# Side-chain replacements in a minibinder against a Halarchaeum UspA protein

The target was a nucleotide-binding universal stress protein of the UspA family, from Halarchaeum.

Target sequence: MVILAAVGEKHDQEAIIETGLDLAEAYDDDLRVLHVIPEDEAEAHFESVRSIDQFSDTSFSIEIERAEDIAEQLVEMALGDVPANVTPAGRIGDPMQEILDDAAAVDPRYIVVGGRKRSPTGKALFGSVTQSVILSADHPVVSVLAE

Starting binder sequence: SSEVVLNIIVEDKNGNILREGSERYIADGSLEELKEKFSSHYKKVLSSVSPSDVGLIKTQLRRKYPRGERSWETRLRAQ

Predicted structure:
């Protein structure tokens, strides 16, 4: 089977990838590391150009860097290389929906996501994407908390 | 917080650079807080450029984290 690690929204992506790899090795699974480029990020750049008067009627096609290449860079930063049992993957769209769609496609044993502790006595904090994945996924979710 | 660098490169239809501008920002989390600053930077770079001359606008975003950096590029190709 596969462990699915969703990365790219938080500063401490190494912990997500490392935990995902630990789980993958413990189960003799492969690790899939998914990065989703938010669709609105690319559109924000286009909207900035169109907001300029002389450019308001221009037509552009949008080309963005492959999200898979970003996932590969994140894996390399966390692990030093891209091991044979680790597959970087990329999608473009709404992060919550693309993570759930990817999980439906690959049928992972676990989805690994991030979280953050707020204070020494604090509660765990989840971003809107992580919270949505926890509430909506049909697969078990492992949350990795960082300080 | 992290350092964010936004470089905008405007090319004509032959690939020659018409304009280029780079700005550095500090962000504490999401890049959404920088949307208005990004818009100002686009306006600064594009203010003297005729749309009919433009073939490609390349936007290179680099974000520096404690243990590395991410970079990516968005291309707006004139139709």
């Amino acid at each position: 089977m596969v462990i699915l690690a969703a990365v790219g929204e938080k500063h401490d992506q190494e912990a997500i990838i490392e935990t995902g790899l630990d789980l993958a090795e413990a189960y003799d699974d492969d690790l899939r590391v998914l990065h989703v480029i938010p669709e609105d990020e690319a559109e924000a750049h286009f909207e900035s150009v169109r907001s300029i008067d002389q450019f308001s009627d221009t037509s552009f096609s949008i080309e963005i860097e492959r999200a898979e290449d970003i996932a590969e860079q994140l894996v390399e930063m966390a692990l030093g290389d891209v091991p044979a049992n680790v597959t970087p993957a990329g999608r473009i769209g709404d992060p919550m929906q693309e993570i759930l769609d990817d999980a439906a496609a690959v049928d992972p044993r676990y989805i690994v996501v991030g979280g953050r502790k707020r204070s020494p006595t604090g509660k765990a904090l989840f971003g809107s994407v992580t919270q949505s994945v926890i509430l909506s996924a049909d697969h078990p979710v492992v949350s990795v908390l960082a300080e | 917080s992290s350092e964010v660098v936004l470089n905008i490169i405007v090319e004509d239809k032959n690939g020659n650079i018409l304009r280029e501008g780079s700005e550095r920002y500090i962000a504490d989390g999401s890049l959404e807080e920088l949307k208005e600053k990004f818009s100002s930077h686009y306006k600064k770079v594009l203010s003297s450029v005729s749309p009919s001359d433009v073939g490609l606008i390349k936007t290179q975003l680099r974000r520096k984290y404690p243990r590395g950096e991410r970079s990516w590029e968005t291309r707006l190709r004139a139709q």

All structures and binding effects described here came from computation, not experiment.

(1) Ser71Tyr left predicted binding about the same, so the starting design remained the template. In binder strand 4, the serine had only grazed target Glu65 and Gln73, and the tyrosine likewise grazed target Ile70 and Gln73. Nearby, binder Glu73 gained a salt bridge to target Arg66 but lost its backbone pairing with target Glu65.

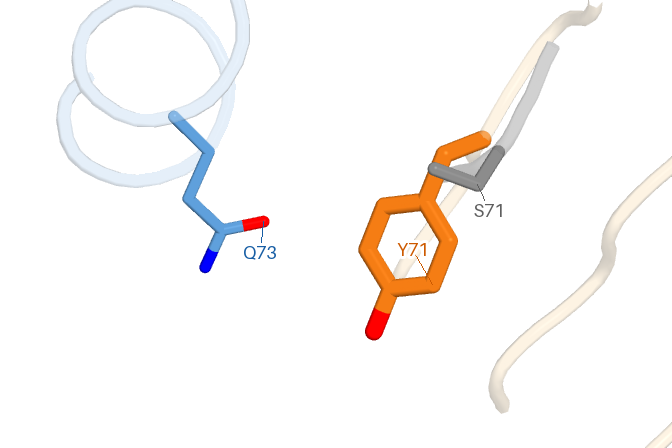
Ser71Tyr near target Gln73, with the old binder laid onto the new pose, the old side chain in gray, the new in orange and the target in blue. Dashes in these pictures mark polar contacts in a single prediction; the text follows the consensus of the predictions, so the two can differ.

(2) Glu73Ser was expected neither to help nor to hurt, and was not kept. Both residues paired strand 4 with the backbone of target Glu65, through a hydrogen bond that does not involve the side chain.

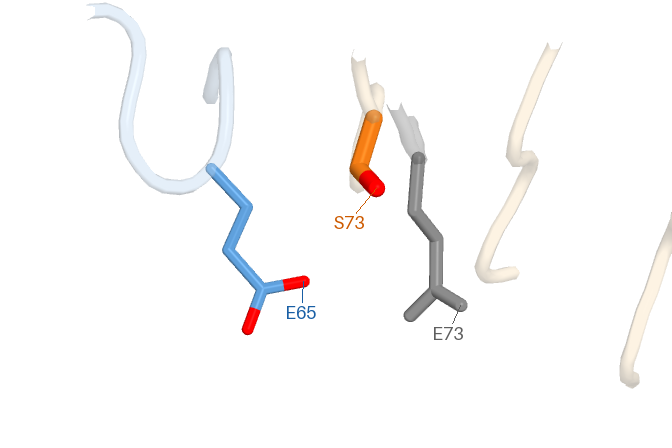
Glu73Ser beside target Glu65.

(3) Gln79Leu, at the binder's C-terminus, made no appreciable predicted difference and was set aside. Leucine gave up a hydrogen bond to target Ser61, which was apparently dispensable, but retained the backbone pairing with target Ser59 and the packing against target Ser59 and Phe60.

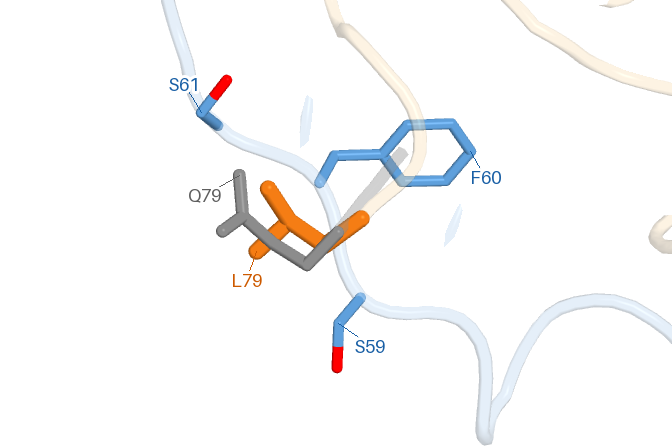
Gln79Leu with target Ser59, Phe60 and Ser61.

(4) Arg63Tyr was predicted to be neutral. The arginine, in strand 3, had no persistent target contact, whereas the tyrosine formed a hydrogen bond to target Glu41. The added bond brought no evident benefit, and the template stood.

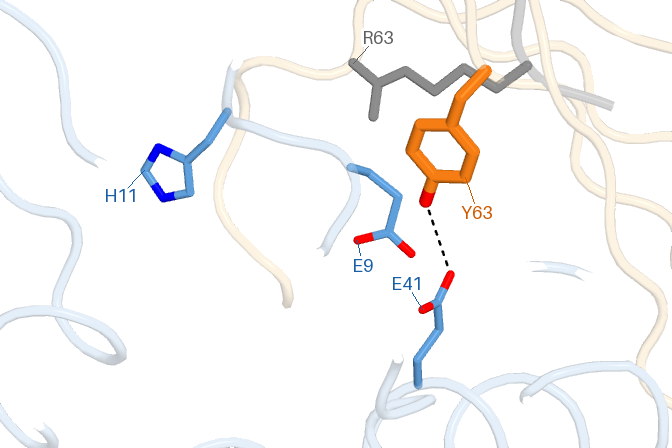
Arg63Tyr with target Glu9, His11 and Glu41.

(5) Leu46Phe gave a predicted loss and was dropped. The leucine, in helix 1, had nestled against target Val49, Ile52 and Phe55, with a backbone hydrogen bond to target Gln54. With phenylalanine, the binder could not be placed reliably. The larger, rigid ring probably did not fit this hydrophobic patch.

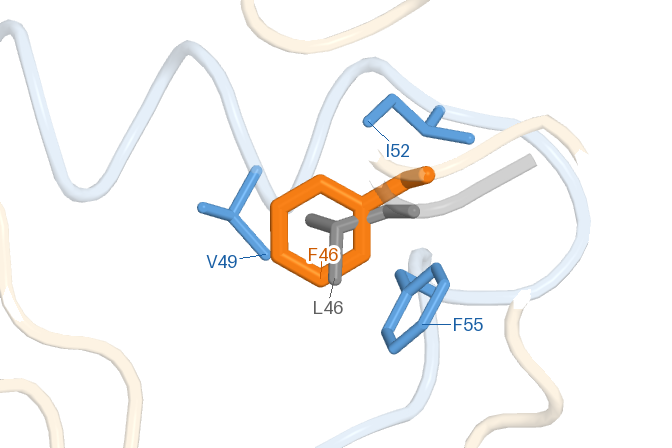
Leu46Phe with target Val49, Ile52 and Phe55.

(6) Arg70Leu gave a predicted gain and became the template. From strand 4, the arginine had only brushed target His35, Ile70 and Leu74, while the leucine packed against target Glu9, Gln73, Leu74 and Met77. A compact nonpolar side chain likely suited this partly hydrophobic surface better than a long, charged one. Binder Tyr65 also gained a hydrogen bond to the backbone of target Glu9, and binder Arg67 a salt bridge to target Glu18.

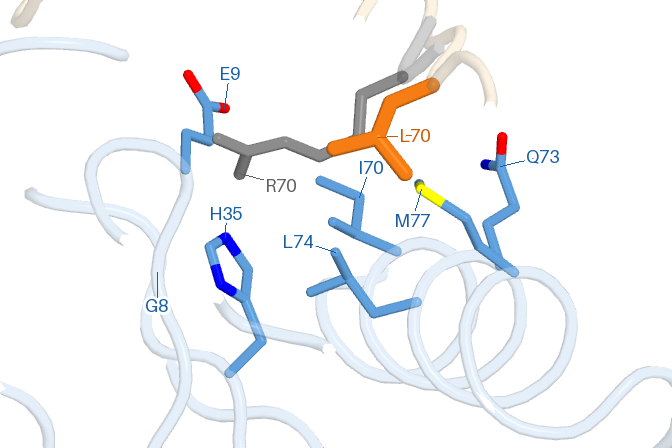
Arg70Leu among target Glu9, Ile70, Gln73, Leu74 and Met77.

(7) With Lys43Arg, predicted binding was essentially unchanged, and lysine stayed. Both side chains reached from helix 1 to lie against target Ile52, a contact that either hydrocarbon stem could presumably supply.

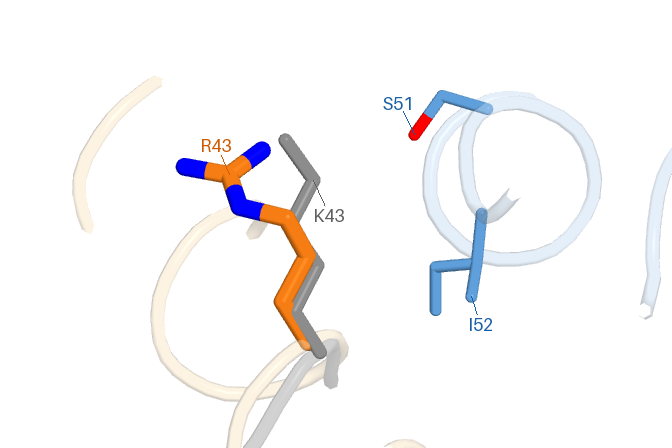
Lys43Arg beside target Ser51 and Ile52.

(8) Tyr42Phe was expected to hurt and was not adopted. This helix 1 ring still packed against target His45, Ser48 and Val49, but removing the hydroxyl removed its hydrogen bond to His45. Binder Thr59 gained a hydrogen bond to that histidine, while binder Thr74 lost contact with it. The result suggested that the tyrosine's hydroxyl mattered in addition to its ring.

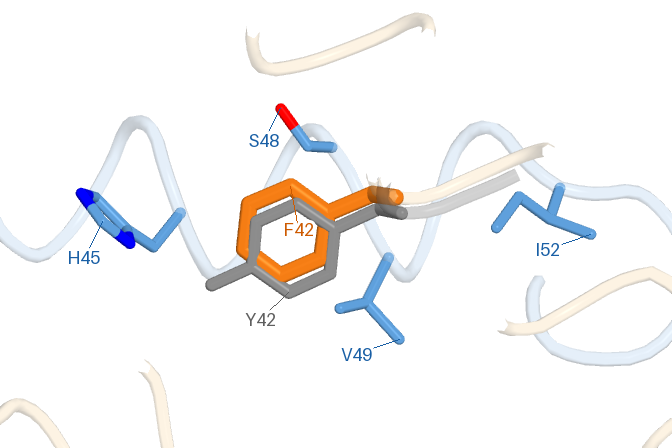
Tyr42Phe with target His45, Ser48, Val49 and Ile52.

(9) Ser30Asp/Ser47Asp/Thr74Leu produced no clear predicted change, leaving the template as it was. Binder Asp30, in a loop, made fuller contact with target Lys10, and binder Asp47, in helix 1, preserved a backbone hydrogen bond to target Gln54. In strand 4, Leu74 stayed against target His45 but exchanged target Ile64 for Ala42. The replacements may have been individually neutral or may have offset one another.

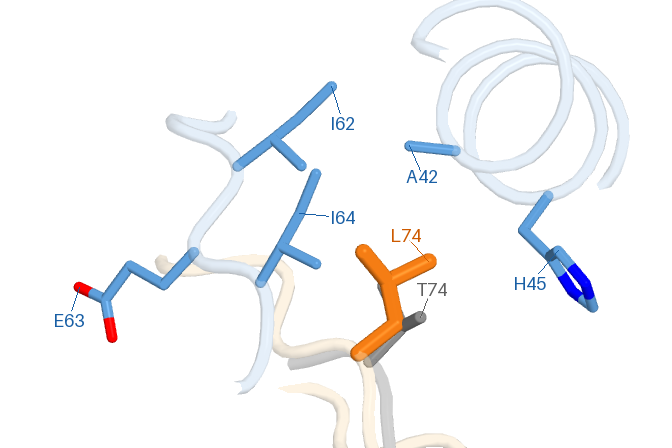
Thr74Leu with target Ala42, His45, Ile62 and Ile64.

(10) Val49Ser/Ile57Leu/Glu69Ala brought a large predicted loss and was discarded. Binder Val49, in a loop, had rested on target Phe55, and binder Ile57, in strand 3, on target Val49 and Phe60. Binder Glu69 had only skimmed target Gln73 and Met77. No dependable pose emerged. Disturbed hydrophobic packing was a plausible cause, but no single replacement could be blamed.

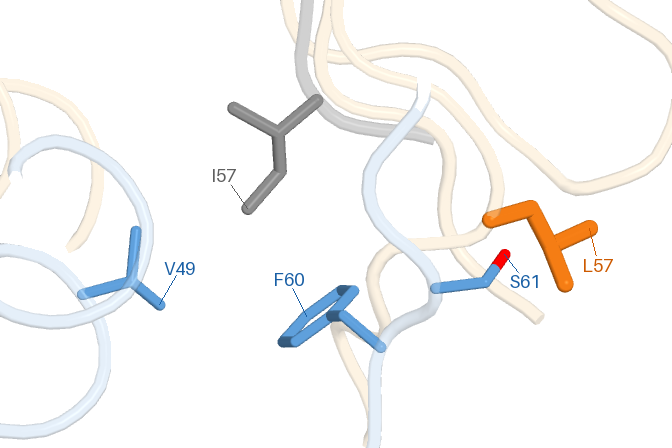
Ile57Leu near target Val49, Phe60 and Ser61, with the variant laid onto the earlier design's pose.

(11) Trp72Lys was expected to help and was carried forward. The tryptophan, in strand 4, had lain against target Glu9, Glu65 and Ile70. Lysine kept the packing with target Glu9 and Ile70 and added salt bridges to target Glu9 and Glu41, so its positive charge probably matched these acidic surroundings better. Helix 1 also engaged further, with binder Lys35, Phe38 and Ser39 reaching target Ala44, His45 and Ser48, respectively.

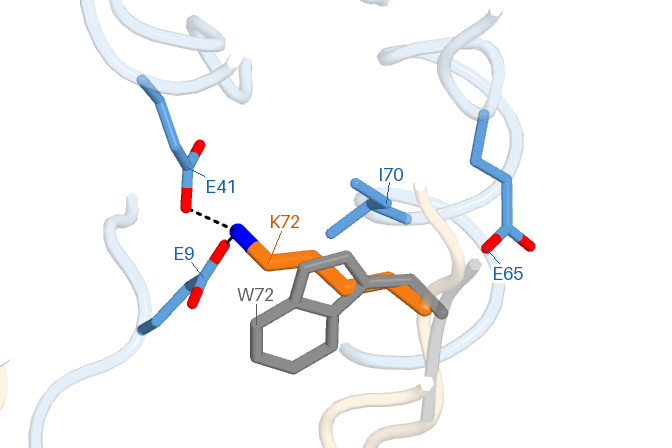
Trp72Lys among target Glu9, Glu41, Glu65 and Ile70.

(12) For Thr59Asn, the predicted loss was large, and threonine was retained. The threonine, in strand 3, had packed against target His45. Asparagine also touched target Ile64 and hydrogen-bonded to the backbone of target Glu63, but the binder sat differently. These extra contacts belonged to another pose and did not explain the loss.

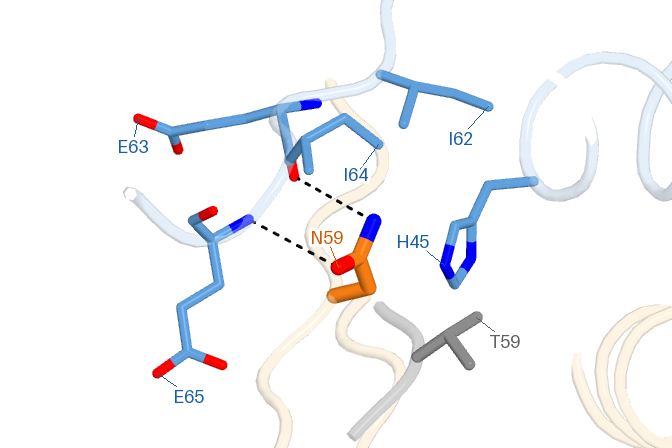
Thr59Asn with target His45, Glu63 and Ile64.

(13) Thr59Gln was also expected to hurt badly and was dropped. It yielded no trustworthy pose. The losses with both amides suggested that threonine's small, beta-branched side chain, a type that favors strands, helped maintain the fit beside target His45.

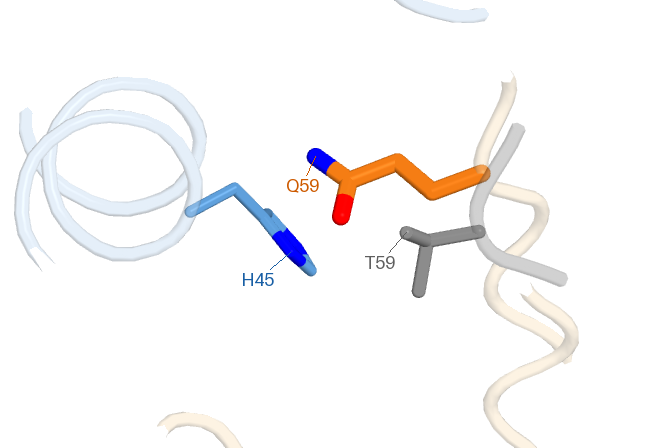
Thr59Gln near target His45, with the variant laid onto the earlier design's pose.

(14) Pro51Trp led to a large predicted loss and was not kept. The loop proline had fitted against target Gln54, Phe55 and Thr58, whereas the tryptophan met target Leu125 and Leu145 in a different pose. The original site may have lacked room for the indole, or the loop may have needed proline's rigidity.

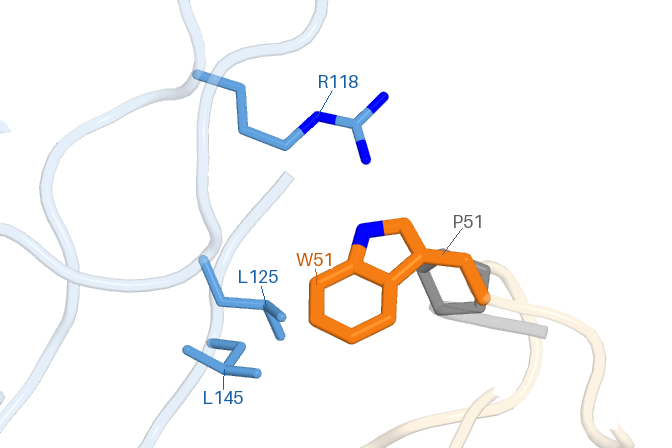
Pro51Trp near target Arg118, Leu125 and Leu145, with the old binder laid onto the new pose.

(15) Arg19Lys/Phe38Leu/Thr74Val yielded a predicted gain and became the template. Binder position 19, in strand 2, had no lasting target contact with either residue, and Leu38, in helix 1, packed against target His45 as phenylalanine had. Binder Val74 kept contact with that histidine and added target Ile62 and Ile64. Exchanging threonine's hydroxyl for a methyl plausibly suited these nonpolar neighbors, although no variant isolated the effect. Binder Leu34 and Lys35 gained contact with target Glu41 and Asp40, while binder Ser39 lost its hydrogen bond to target Ser48.

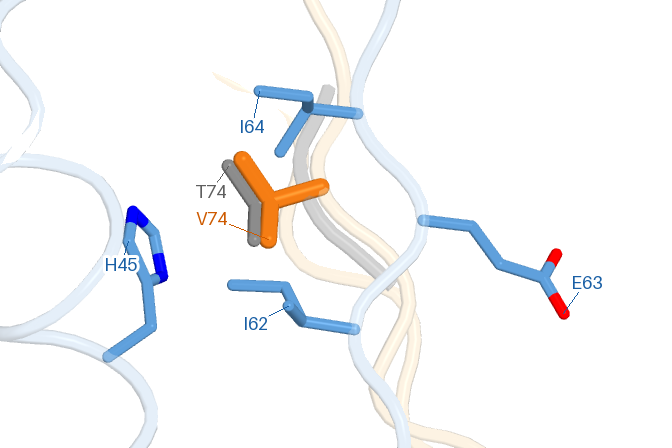
Thr74Val with target His45, Ile62, Glu63 and Ile64.

(16) Leu38Phe/Tyr42Phe/Lys72Ser was expected to hurt substantially and was set aside. Binder Phe38 made no steady contact, Phe42 lacked the hydrogen bond to target His45, and Ser72 could not form the salt bridges to target Glu9 and Glu41. The loss agreed with the single replacements at positions 42 and 72, but could not be apportioned.

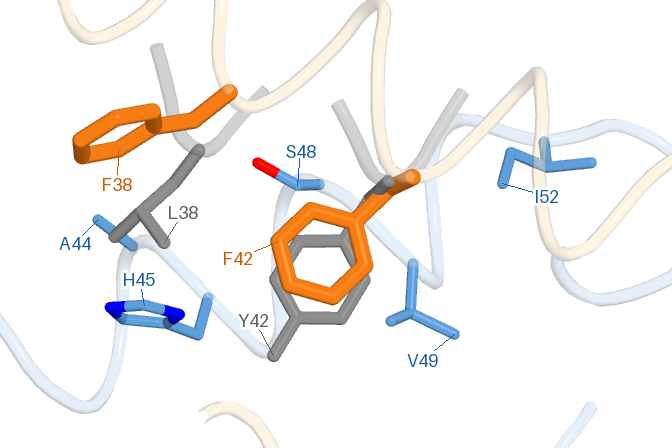
Tyr42Phe and Leu38Phe with target Ala44, His45, Ser48 and Val49.

(17) Ser39Gln/Val54Ile/Val74His caused a large predicted loss, and the template stood. Binder Ser39 had been at the edge of contact with target Ser48, and binder Val54, in a loop, had packed against target Phe55 and Phe60. In the variant's altered pose, Gln39 met target Ala124, Ile54 met target Leu145, and His74 had no stable partner. Each replacement added bulk, so crowding was possible, but the cause remained unresolved.

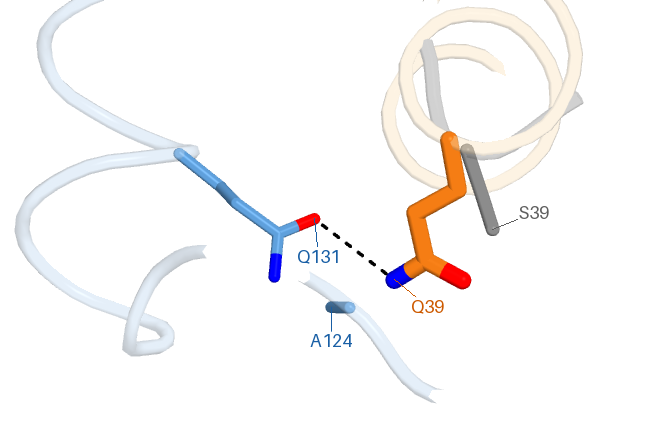
Ser39Gln near target Ala124 and Gln131, with the old binder laid onto the new pose.

The best design was variant 15, which carried Arg19Lys/Phe38Leu/Arg70Leu/Trp72Lys/Thr74Val and showed a large predicted gain over the start, with a confidently modelled interface.

Final binder sequence: SSEVVLNIIVEDKNGNILKEGSERYIADGSLEELKEKLSSHYKKVLSSVSPSDVGLIKTQLRRKYPRGELSKEVRLRAQ

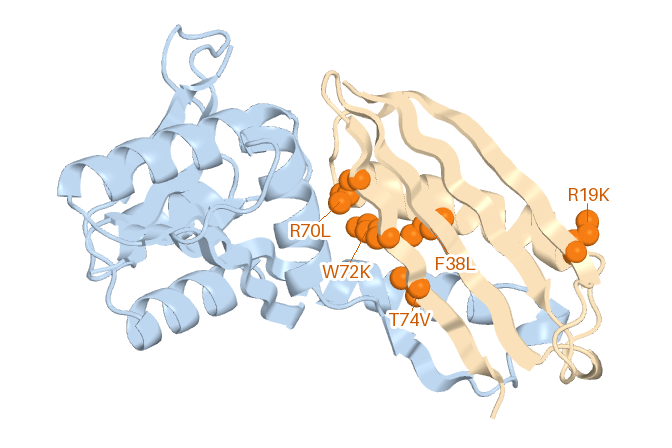
The final complex, with the target in pale blue, the binder in pale orange and side chains that differ from the start as orange spheres.

Overall, the predictions favored a binder whose residues 73, 75, 77 and 79 paired through the backbone with target Glu65, Glu63, Ser61 and Ser59, with some freedom of side chain at 73 and 79. Beside this strand, they favored modestly sized nonpolar residues (binder Leu46, Val49, Pro51, Val54, Ile57 and Leu76) over the patch around target Val49, Ile52, Phe55 and Phe60. Around target His45, they preferred tyrosine with its hydroxyl at binder position 42, threonine at 59 and, less certainly, valine at 74. The clearest predicted gains came from a nonpolar leucine at binder position 70 and a positively charged lysine at 72, facing target Glu9 and Glu41. The predictions argued against bulky aromatics at binder positions 46 and 51, amides at 59, and removing the hydroxyl at 42 or the charge at 72.